# Side-chain requirements of a minibinder against a Bacteroidota polyketide cyclase

The surface covered by the binder, on a polyketide cyclase from Bacteroidota, combined a hydrophobic patch, formed largely by a loop and a helix, with lysine-bearing strands to one side and further lysines on the helix. All structures described here were computed, and every effect on binding should be read as a prediction drawn from them, not as a measurement.

Target sequence, possibly a single domain of the protein: MAFQISTSILINAPREKVWAIFSDFKAYPNWNPFIRSITGDLAVNKKFKAEIGTMKFSPTLKVFETNSELTWQGRLLFPGIFDGKHTFLLLENELGGTTFIQKEEFRGMLVPFLKKKLRTEIVAGFEDMNKKMKELVEQSEGK

Starting binder, 63 residues: MKLTKKEKRRRKKLRKIYTPLALRELAQLFKEAEKNPDMSEDEIAERIENILVKYGEILYDLD

Backbone model:
Amino acid sequence: MAFQISTSILINAPREKVWAIFSDFKAYPNWNPFIRSITGDLAVNKKFKAEIGTMKFSPTLKVFETNSELTWQGRLLFPGIFDGKHTFLLLENELGGTTFIQKEEFRGMLVPFLKKKLRTEIVAGFEDMNKKMKELVEQSEGK
Amino acid sequence: MKLTKKEKRRRKKLRKIYTPLALRELAQLFKEAEKNPDMSEDEIAERIENILVKYGEILYDLD
Repeated sequence: MAFQISTSILINAPREKVWAIFSDFKAYPNWNPFIRSITGDLAVNKKFKAEIGTMKFSPTLKVFETNSELTWQGRLLFPGIFDGKHTFLLLENELGGTTFIQKEEFRGMLVPFLKKKLRTEIVAGFEDMNKKMKELVEQSEGK
Repeated sequence: MKLTKKEKRRRKKLRKIYTPLALRELAQLFKEAEKNPDMSEDEIAERIENILVKYGEILYDLD
């Protein structure tokens, strides 16, 4: 059974500037309140290491389209137990700004038991990150 | 960092040990929940999360 969460935020900067801060994964421990670290080989179809909230896991990168999309597939234990596909999208808006979107699709036998926690904890985490992304990107223009 | 062939084999063996242990803890939790109708949905979710955090960290260190 699939369960989806989606958030978005408007950032008053072009996609290239948003992407530059978003893809600087080495800086995440300094500012990102939700994704504490991303390390390892960020190549499509390769595993990397991520620390998100209280969880540590090794997702596989699925899409890496500069200025546009990053998607990974995470699996805990083995496929079908608790799987998550996380998508970041950067969409250009009419005034040259960016709609920054985070989506997660949860699948697996544990999802029905975790839905309530996922909806509250994960949405809050996405929104915290979205807000901080906006602050960092927009503040960098004043320098 | 590039892993040696010996270390890759060791990690693969450990993943084969820990994955079934995690599944066993989950199965035991669901057996306990079946026998105890007073166990709330919130408690079951918390116990599942604790198992996932524990074994997620172990398996993360092996990847």

The binder met this surface with two helices and its C-terminal tail. Each mutant was made from the best design so far and compared with it, and all mutations were in the binder.

## 1. Glu57 to Asp

Glu57, in the second helix, lay against target Lys56 and formed a salt bridge with it. Shortening it to Asp was predicted to leave the stability of the complex essentially unchanged, and the mutation was not kept. Asp57 still touched the lysine but no longer made the bridge, suggesting that this ion pair contributed little.

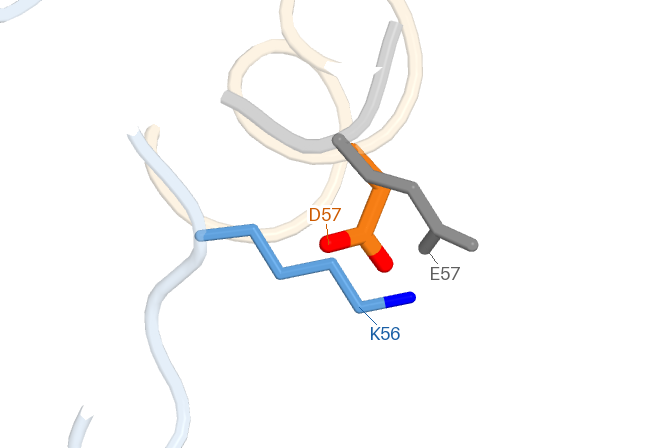
Glu57 to Asp beside target Lys56, with the old side chain in gray, the new one in orange and target residues in blue. These views use one predicted model apiece and draw its polar contacts as dashes; the description keeps to bonds found in a majority of the models.

## 2. Leu23 to Ser and Phe30 to Tyr

Both positions lay in the first helix, where Leu23 rested on target Phe78 and Ile81, and Phe30 on target Leu110 and Phe113. Replacing them with Ser and Tyr was predicted to destabilize the complex, and the mutant was discarded. Ser23 only grazed Phe78, while Tyr30 made no consistent contact. Both side chains were more polar and probably suited the hydrophobic patch less well, although their effects could not be separated.

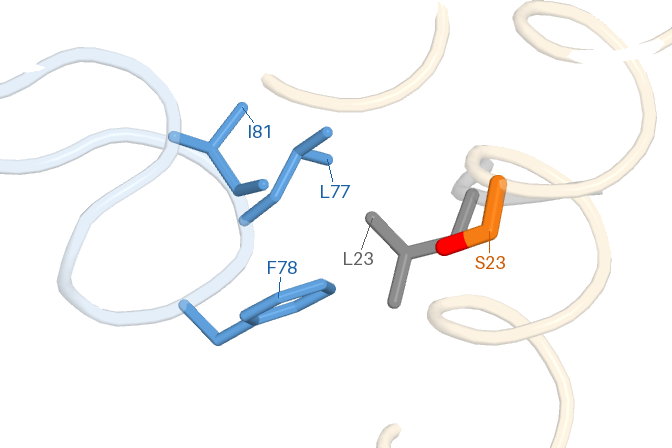
Leu23 to Ser near target Leu77, Phe78 and Ile81.

## 3. Glu49 to Val and Tyr60 to Lys

In the second helix, Glu49 formed a salt bridge with target Lys117, close to the like-charged target Glu121. Tyr60 lay across target Lys49, Glu51, Lys56 and Phe57, hydrogen bonding to Glu51 and, through the backbone, to Lys49. With Val and Lys in their places, strong destabilization of the complex was predicted. The discarded mutant could not be placed reliably on the target, so the cost of losing the charge or the ring remained unresolved.

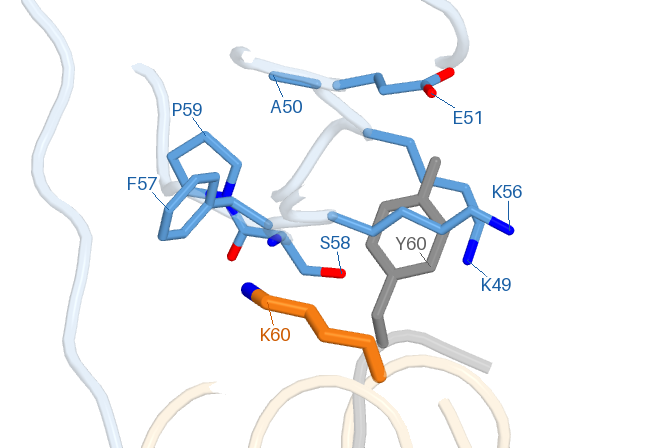
Tyr60 to Lys, with target residues including Lys49, Glu51, Lys56 and Phe57.

## 4. Ala45 to Met and Glu49 to Tyr

This mutant enlarged Ala45, which just reached target Phe113, Leu114 and Lys117, to Met, and exchanged the salt-bridging Glu49 for Tyr. The pair was predicted to destabilize the complex and was dropped. Met45 contacted target Leu114 and Lys117, while Tyr49 hydrogen bonded to target Thr54 and touched Met55 and Lys117. However, the salt bridge disappeared, binder Leu52 left target Met55, and binder Tyr60 left target Glu51. The added bulk may have shifted the second helix.

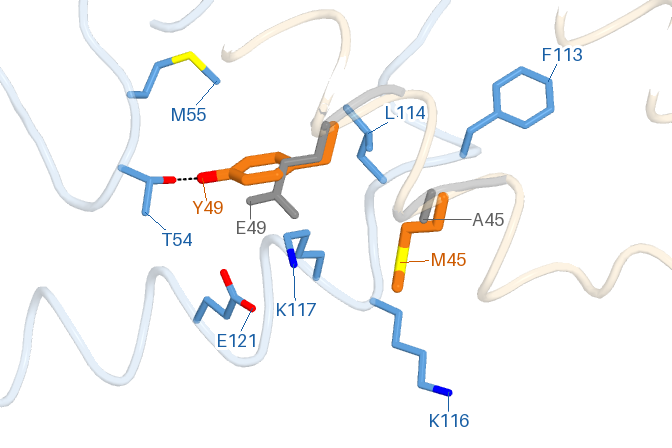
Glu49 to Tyr and Ala45 to Met near target Thr54, Met55, Leu114 and Lys117.

## 5. Tyr60 to Lys and Asp63 to Pro

Tyr60, on the target's strands, was changed to Lys, and the terminal Asp63 to Pro. Asp63 had hydrogen bonded to target Ser58 and, through the backbone, to target Lys49. These mutations were predicted to destabilize the complex severely and were not retained. No dependable binding arrangement emerged. A lysine among target lysines was a plausible cause, but proline could also have disrupted the tail's hydrogen bonding.

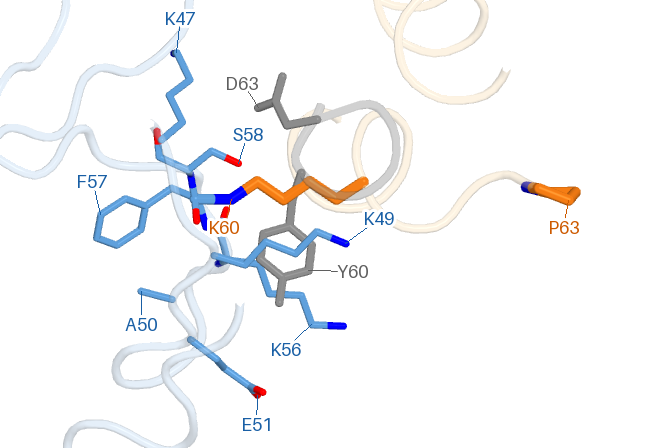
Tyr60 to Lys and Asp63 to Pro, with target residues including Lys49, Glu51, Lys56 and Ser58.

## 6. Pro20 to Leu

Pro20, in the first helix, had no persistent contact with the target. Its replacement by Leu was predicted to stabilize the complex, and this mutant became the best design so far. Leu20 made no persistent contact either, so the interface did not explain the gain. Proline lacks the amide hydrogen needed for helical hydrogen bonding, and removing it may have steadied the helix.

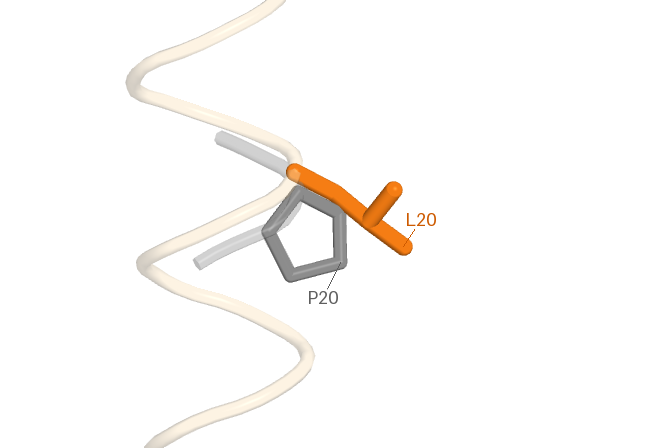
Pro20 to Leu, with no target residue near enough to be drawn.

## 7. Tyr60 to Asp

Tyr60, which spanned target Lys49, Glu51, Lys56 and Phe57, was next changed to Asp alone. The prediction was a large destabilization of the complex, and Tyr was retained. Asp60 touched both lysines and formed a salt bridge with Lys49, but lost Glu51, Phe57 and the backbone hydrogen bond. A complementary charge apparently could not replace a broad ring lying across these side chains.

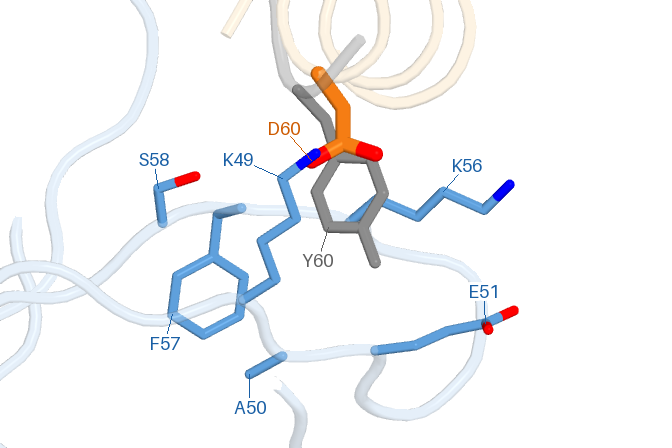
Tyr60 to Asp among target Lys49, Glu51, Lys56 and Phe57.

## 8. Glu57 to Ser and Leu59 to Gln

Near the end of the second helix, Glu57 paired with target Lys56, and Leu59 leaned on target Leu77. Changing them to Ser and Gln was predicted to stabilize the complex, and both were carried forward. Ser57 scarcely reached Lys56, again implying that the salt bridge was dispensable. Gln59 stayed against Leu77 and added a hydrogen bond to its backbone, while binder Thr19 traded its packing on Leu77 for a similar bond. Satisfying the loop's backbone may have helped, though neither mutation was tested alone.

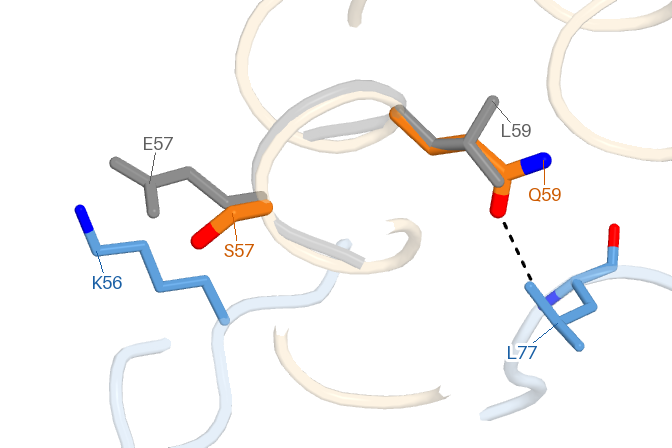
Leu59 to Gln and Glu57 to Ser beside target Leu77 and Lys56.

## 9. Gly56 to Ala

Binder Gly56, in the second helix, lightly touched target Lys56 and Leu76. Adding a methyl group was predicted neither to stabilize nor to destabilize the complex appreciably, and Gly stayed. Ala56 also brushed target Met55, but all its contacts were marginal, probably too slight to matter.

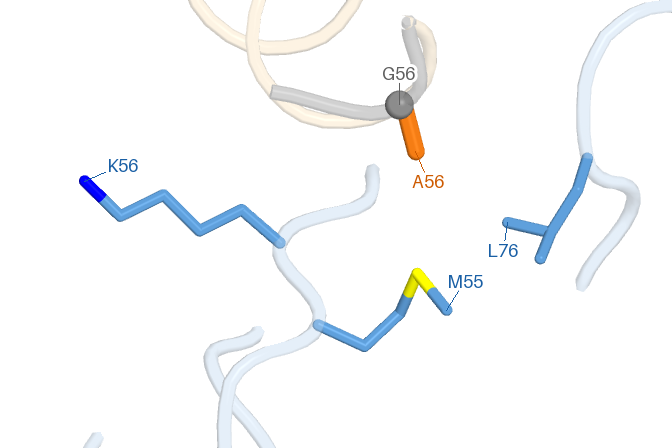
Gly56 to Ala near target Met55, Lys56 and Leu76.

## 10. Lys16 to Tyr

Lys16, in the first helix, made no regular contact with the target. A Tyr here left the predicted stability of the complex about the same and was not adopted. It likewise stayed clear of the target, consistent with a position outside the interface, although binder Leu23 lost contact with target Ile81.

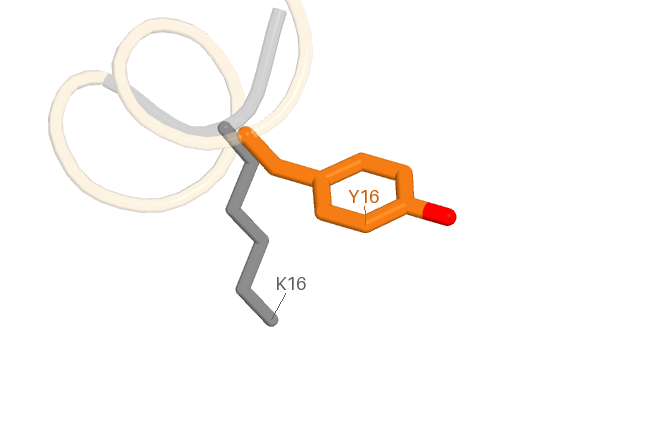
Lys16 to Tyr, with no target residue within drawing range.

## 11. Asp42 to Trp and Val53 to Ser

In the second helix, Asp42 formed a salt bridge with target Lys116, and Val53 sat on target Met55. Substituting Trp and Ser was predicted to destabilize the complex markedly, and neither was kept. Trp42 lay against target Lys117, while binder Glu41 took over the bridge to Lys116. Ser53 still touched Met55 and hydrogen bonded to the backbone of target Thr54. Elsewhere, binder Leu23 and Ile48 lost target Ile81 and Leu110, respectively, so the new contacts may have come at the expense of hydrophobic packing.

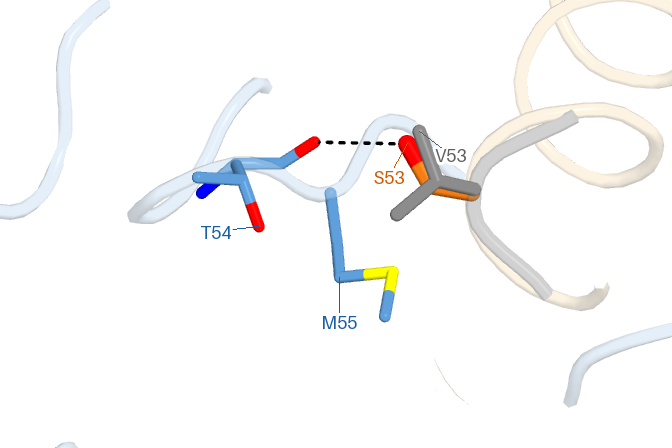
Val53 to Ser beside target Thr54 and Met55.

## 12. Thr19 to Met and Tyr55 to Lys

Thr19 hydrogen bonded to the backbone of target Leu77, which binder Tyr55 only skimmed. When they became Met and Lys, the complex was predicted to be greatly destabilized, and the mutant was set aside. Both new side chains contacted Leu77, and Met19 also reached target Phe78, but the hydrogen bond from position 19 was lost and binder Gln59 no longer packed on Leu77. Crowding of the loop, or a charge beside its leucine, could have been responsible.

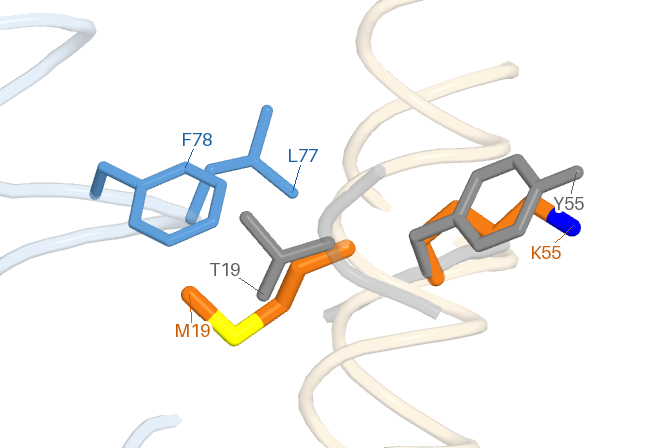
Thr19 to Met and Tyr55 to Lys around target Leu77 and Phe78.

## 13. Thr19 to Gly and Ala22 to Gly

Thr19 and Ala22 both faced target Leu77 from the first helix, one through a hydrogen bond and the other through packing. Reducing both to Gly was predicted to stabilize the complex, giving a new best design so far. The glycines hardly touched the loop, but binder Leu20 and Leu23 now packed against target Phe78. Although glycine usually weakens helices, the extra room may have let these leucines settle closer. The hydrogen bond from Thr19 thus appeared inessential.

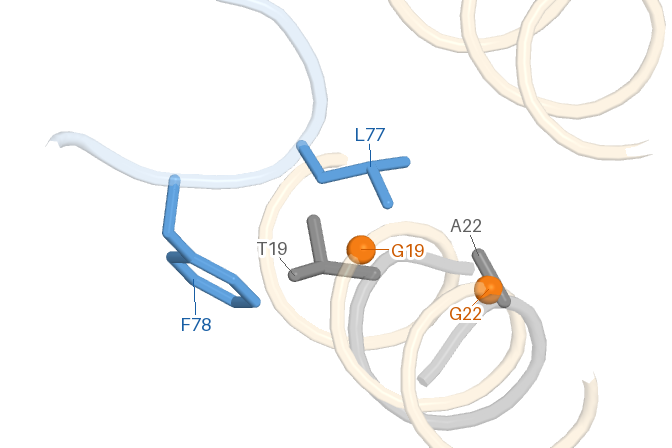
Thr19 to Gly and Ala22 to Gly facing target Leu77 and Phe78.

## 14. Lys54 to Tyr and Tyr60 to Phe

Binder Lys54, which had no lasting target contact, became Tyr, while Tyr60, hydrogen bonded to target Glu51, became Phe. Little change in the stability of the complex was predicted, and the mutations were not taken forward. Tyr54 remained away from the target. Phe60 lost the bond to Glu51 but preserved the backbone bond and all four packing partners, suggesting that the ring mattered more than its hydroxyl.

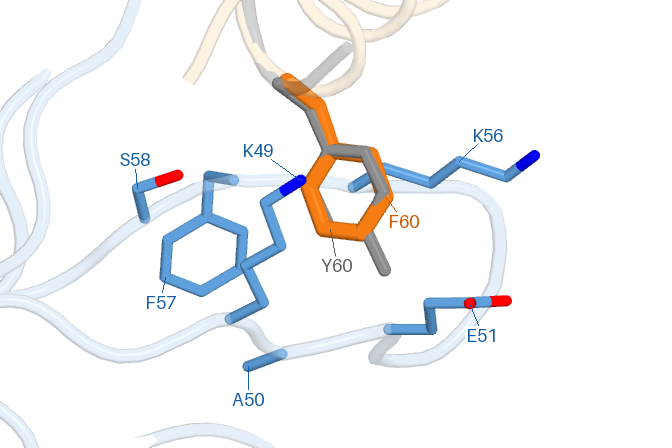
Tyr60 to Phe among target Lys49, Glu51, Lys56 and Phe57.

## 15. Leu20 to Met and Asp63 to Gln

Leu20 rested on target Phe78, and Asp63 hydrogen bonded to target Lys49 and Ser58. The mutant carrying Met and Gln was predicted to form a similarly stable complex and was not adopted. Met20 maintained the contact with Phe78, as expected of another hydrophobic side chain. Gln63 touched Lys49 and Ser58 without the hydrogen bonds, which therefore seemed of limited value.

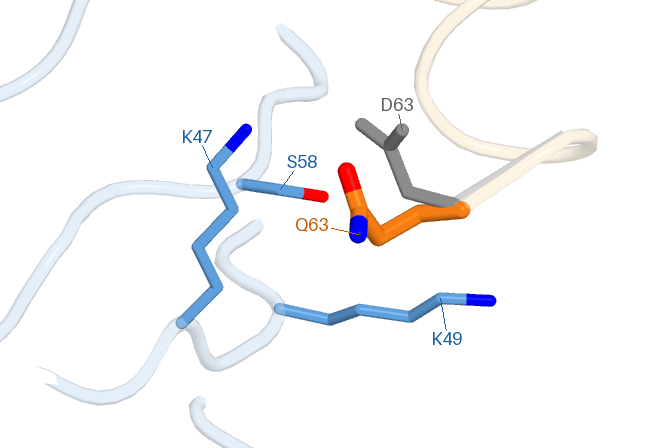
Asp63 to Gln near target Lys47, Lys49 and Ser58.

## 16. Glu49 to Lys and Leu52 to Phe

Glu49 now hydrogen bonded to target Thr54 as well as pairing with Lys117, while Leu52 nestled among target Met55, Leu76, Leu77, Phe82 and Leu110. Mutation to Lys and Phe was predicted to destabilize the complex substantially, and both were rejected. Lys49 formed a salt bridge with target Glu121 but placed a positive charge beside Lys117. Phe52 additionally reached target Ile81 and Leu114, yet binder Ile48 lost target Leu110. Repulsion, an overfilled pocket or both could have accounted for the result.

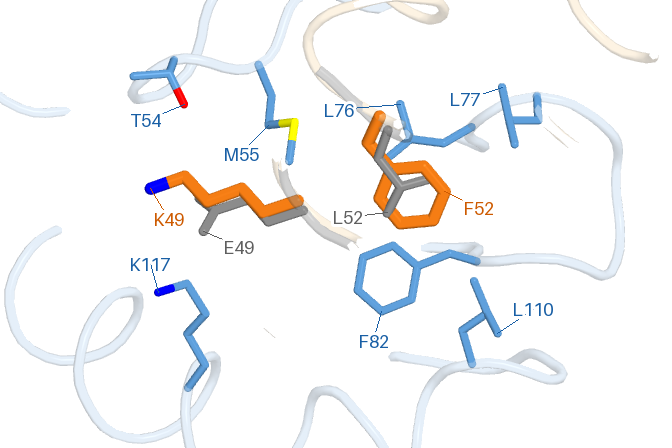
Leu52 to Phe and Glu49 to Lys, with target residues including Met55, Leu76, Phe82, Leu110 and Lys117.

## 17. Ala45 to Arg

Ala45 lay against target Lys117. On its own, mutation to Arg was predicted to destabilize the complex strongly, so Ala remained. The mutant had no reliable position on the target. A long, positive side chain probably fitted poorly beside target Lys116 and Lys117, in keeping with the earlier destabilization when Met occupied this position alongside Tyr49.

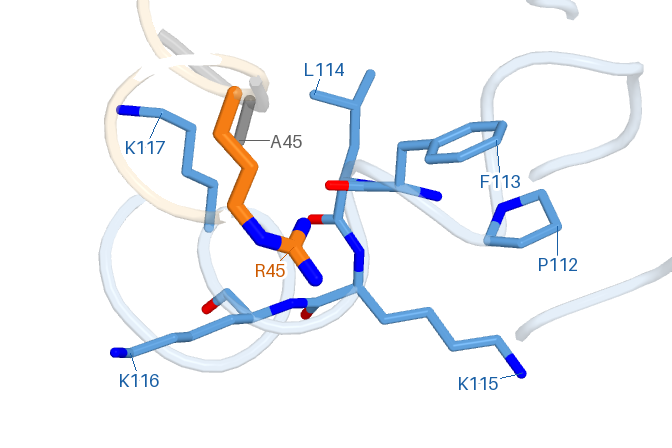
Ala45 to Arg, overlaid on the earlier design's pose, near target Phe113, Leu114, Lys116 and Lys117.

## The final design and the preferences of the target

The best design overall was mutant 13, which combined Thr19 to Gly, Pro20 to Leu, Ala22 to Gly, Glu57 to Ser and Leu59 to Gln. Its interface was modeled with confidence, and its complex was predicted to be far more stable than the starting one.

Final binder: MKLTKKEKRRRKKLRKIYGLLGLRELAQLFKEAEKNPDMSEDEIAERIENILVKYGSIQYDLD

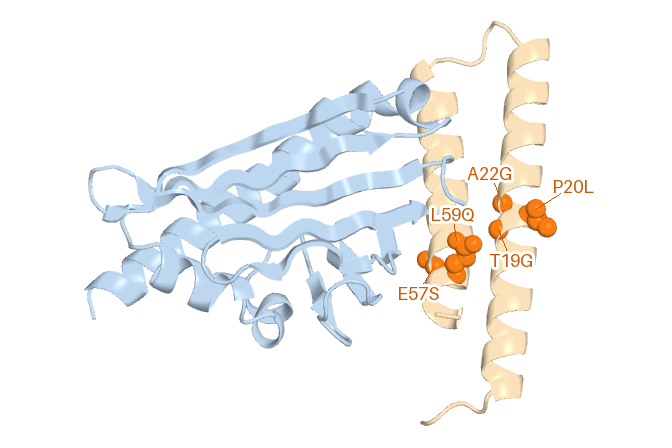
The final complex, with the target in pale blue, the binder in pale orange and side chains that differ from the start as orange spheres.

The predictions favored a closely fitted hydrophobic center. Binder Leu52 occupied the pocket around target Leu76 and Phe82, with Val53 on target Met55. Binder Leu26, Phe30 and Ile48 covered the target helix around Leu110, and binder Leu23, with Leu or Met at position 20, covered target Phe78. Beside target Leu77, the preferred combination was Gly at binder positions 19 and 22 and a hydrogen-bonding Gln at 59.

At the edges, the predictions favored an aromatic ring at binder position 60, a small residue at 45, and acidic residues at 42, 46 and 49 facing target Lys116 and Lys117. Binder positions 16, 54, 56, 57 and 63 tolerated at least some change. The substitutions to avoid were a charge in place of the ring at 60 and a large, positive residue at 45. Paired mutations also argued, less directly, against polar residues on the hydrophobic patch, removal of the acid at 49, and added bulk at 19 or 52.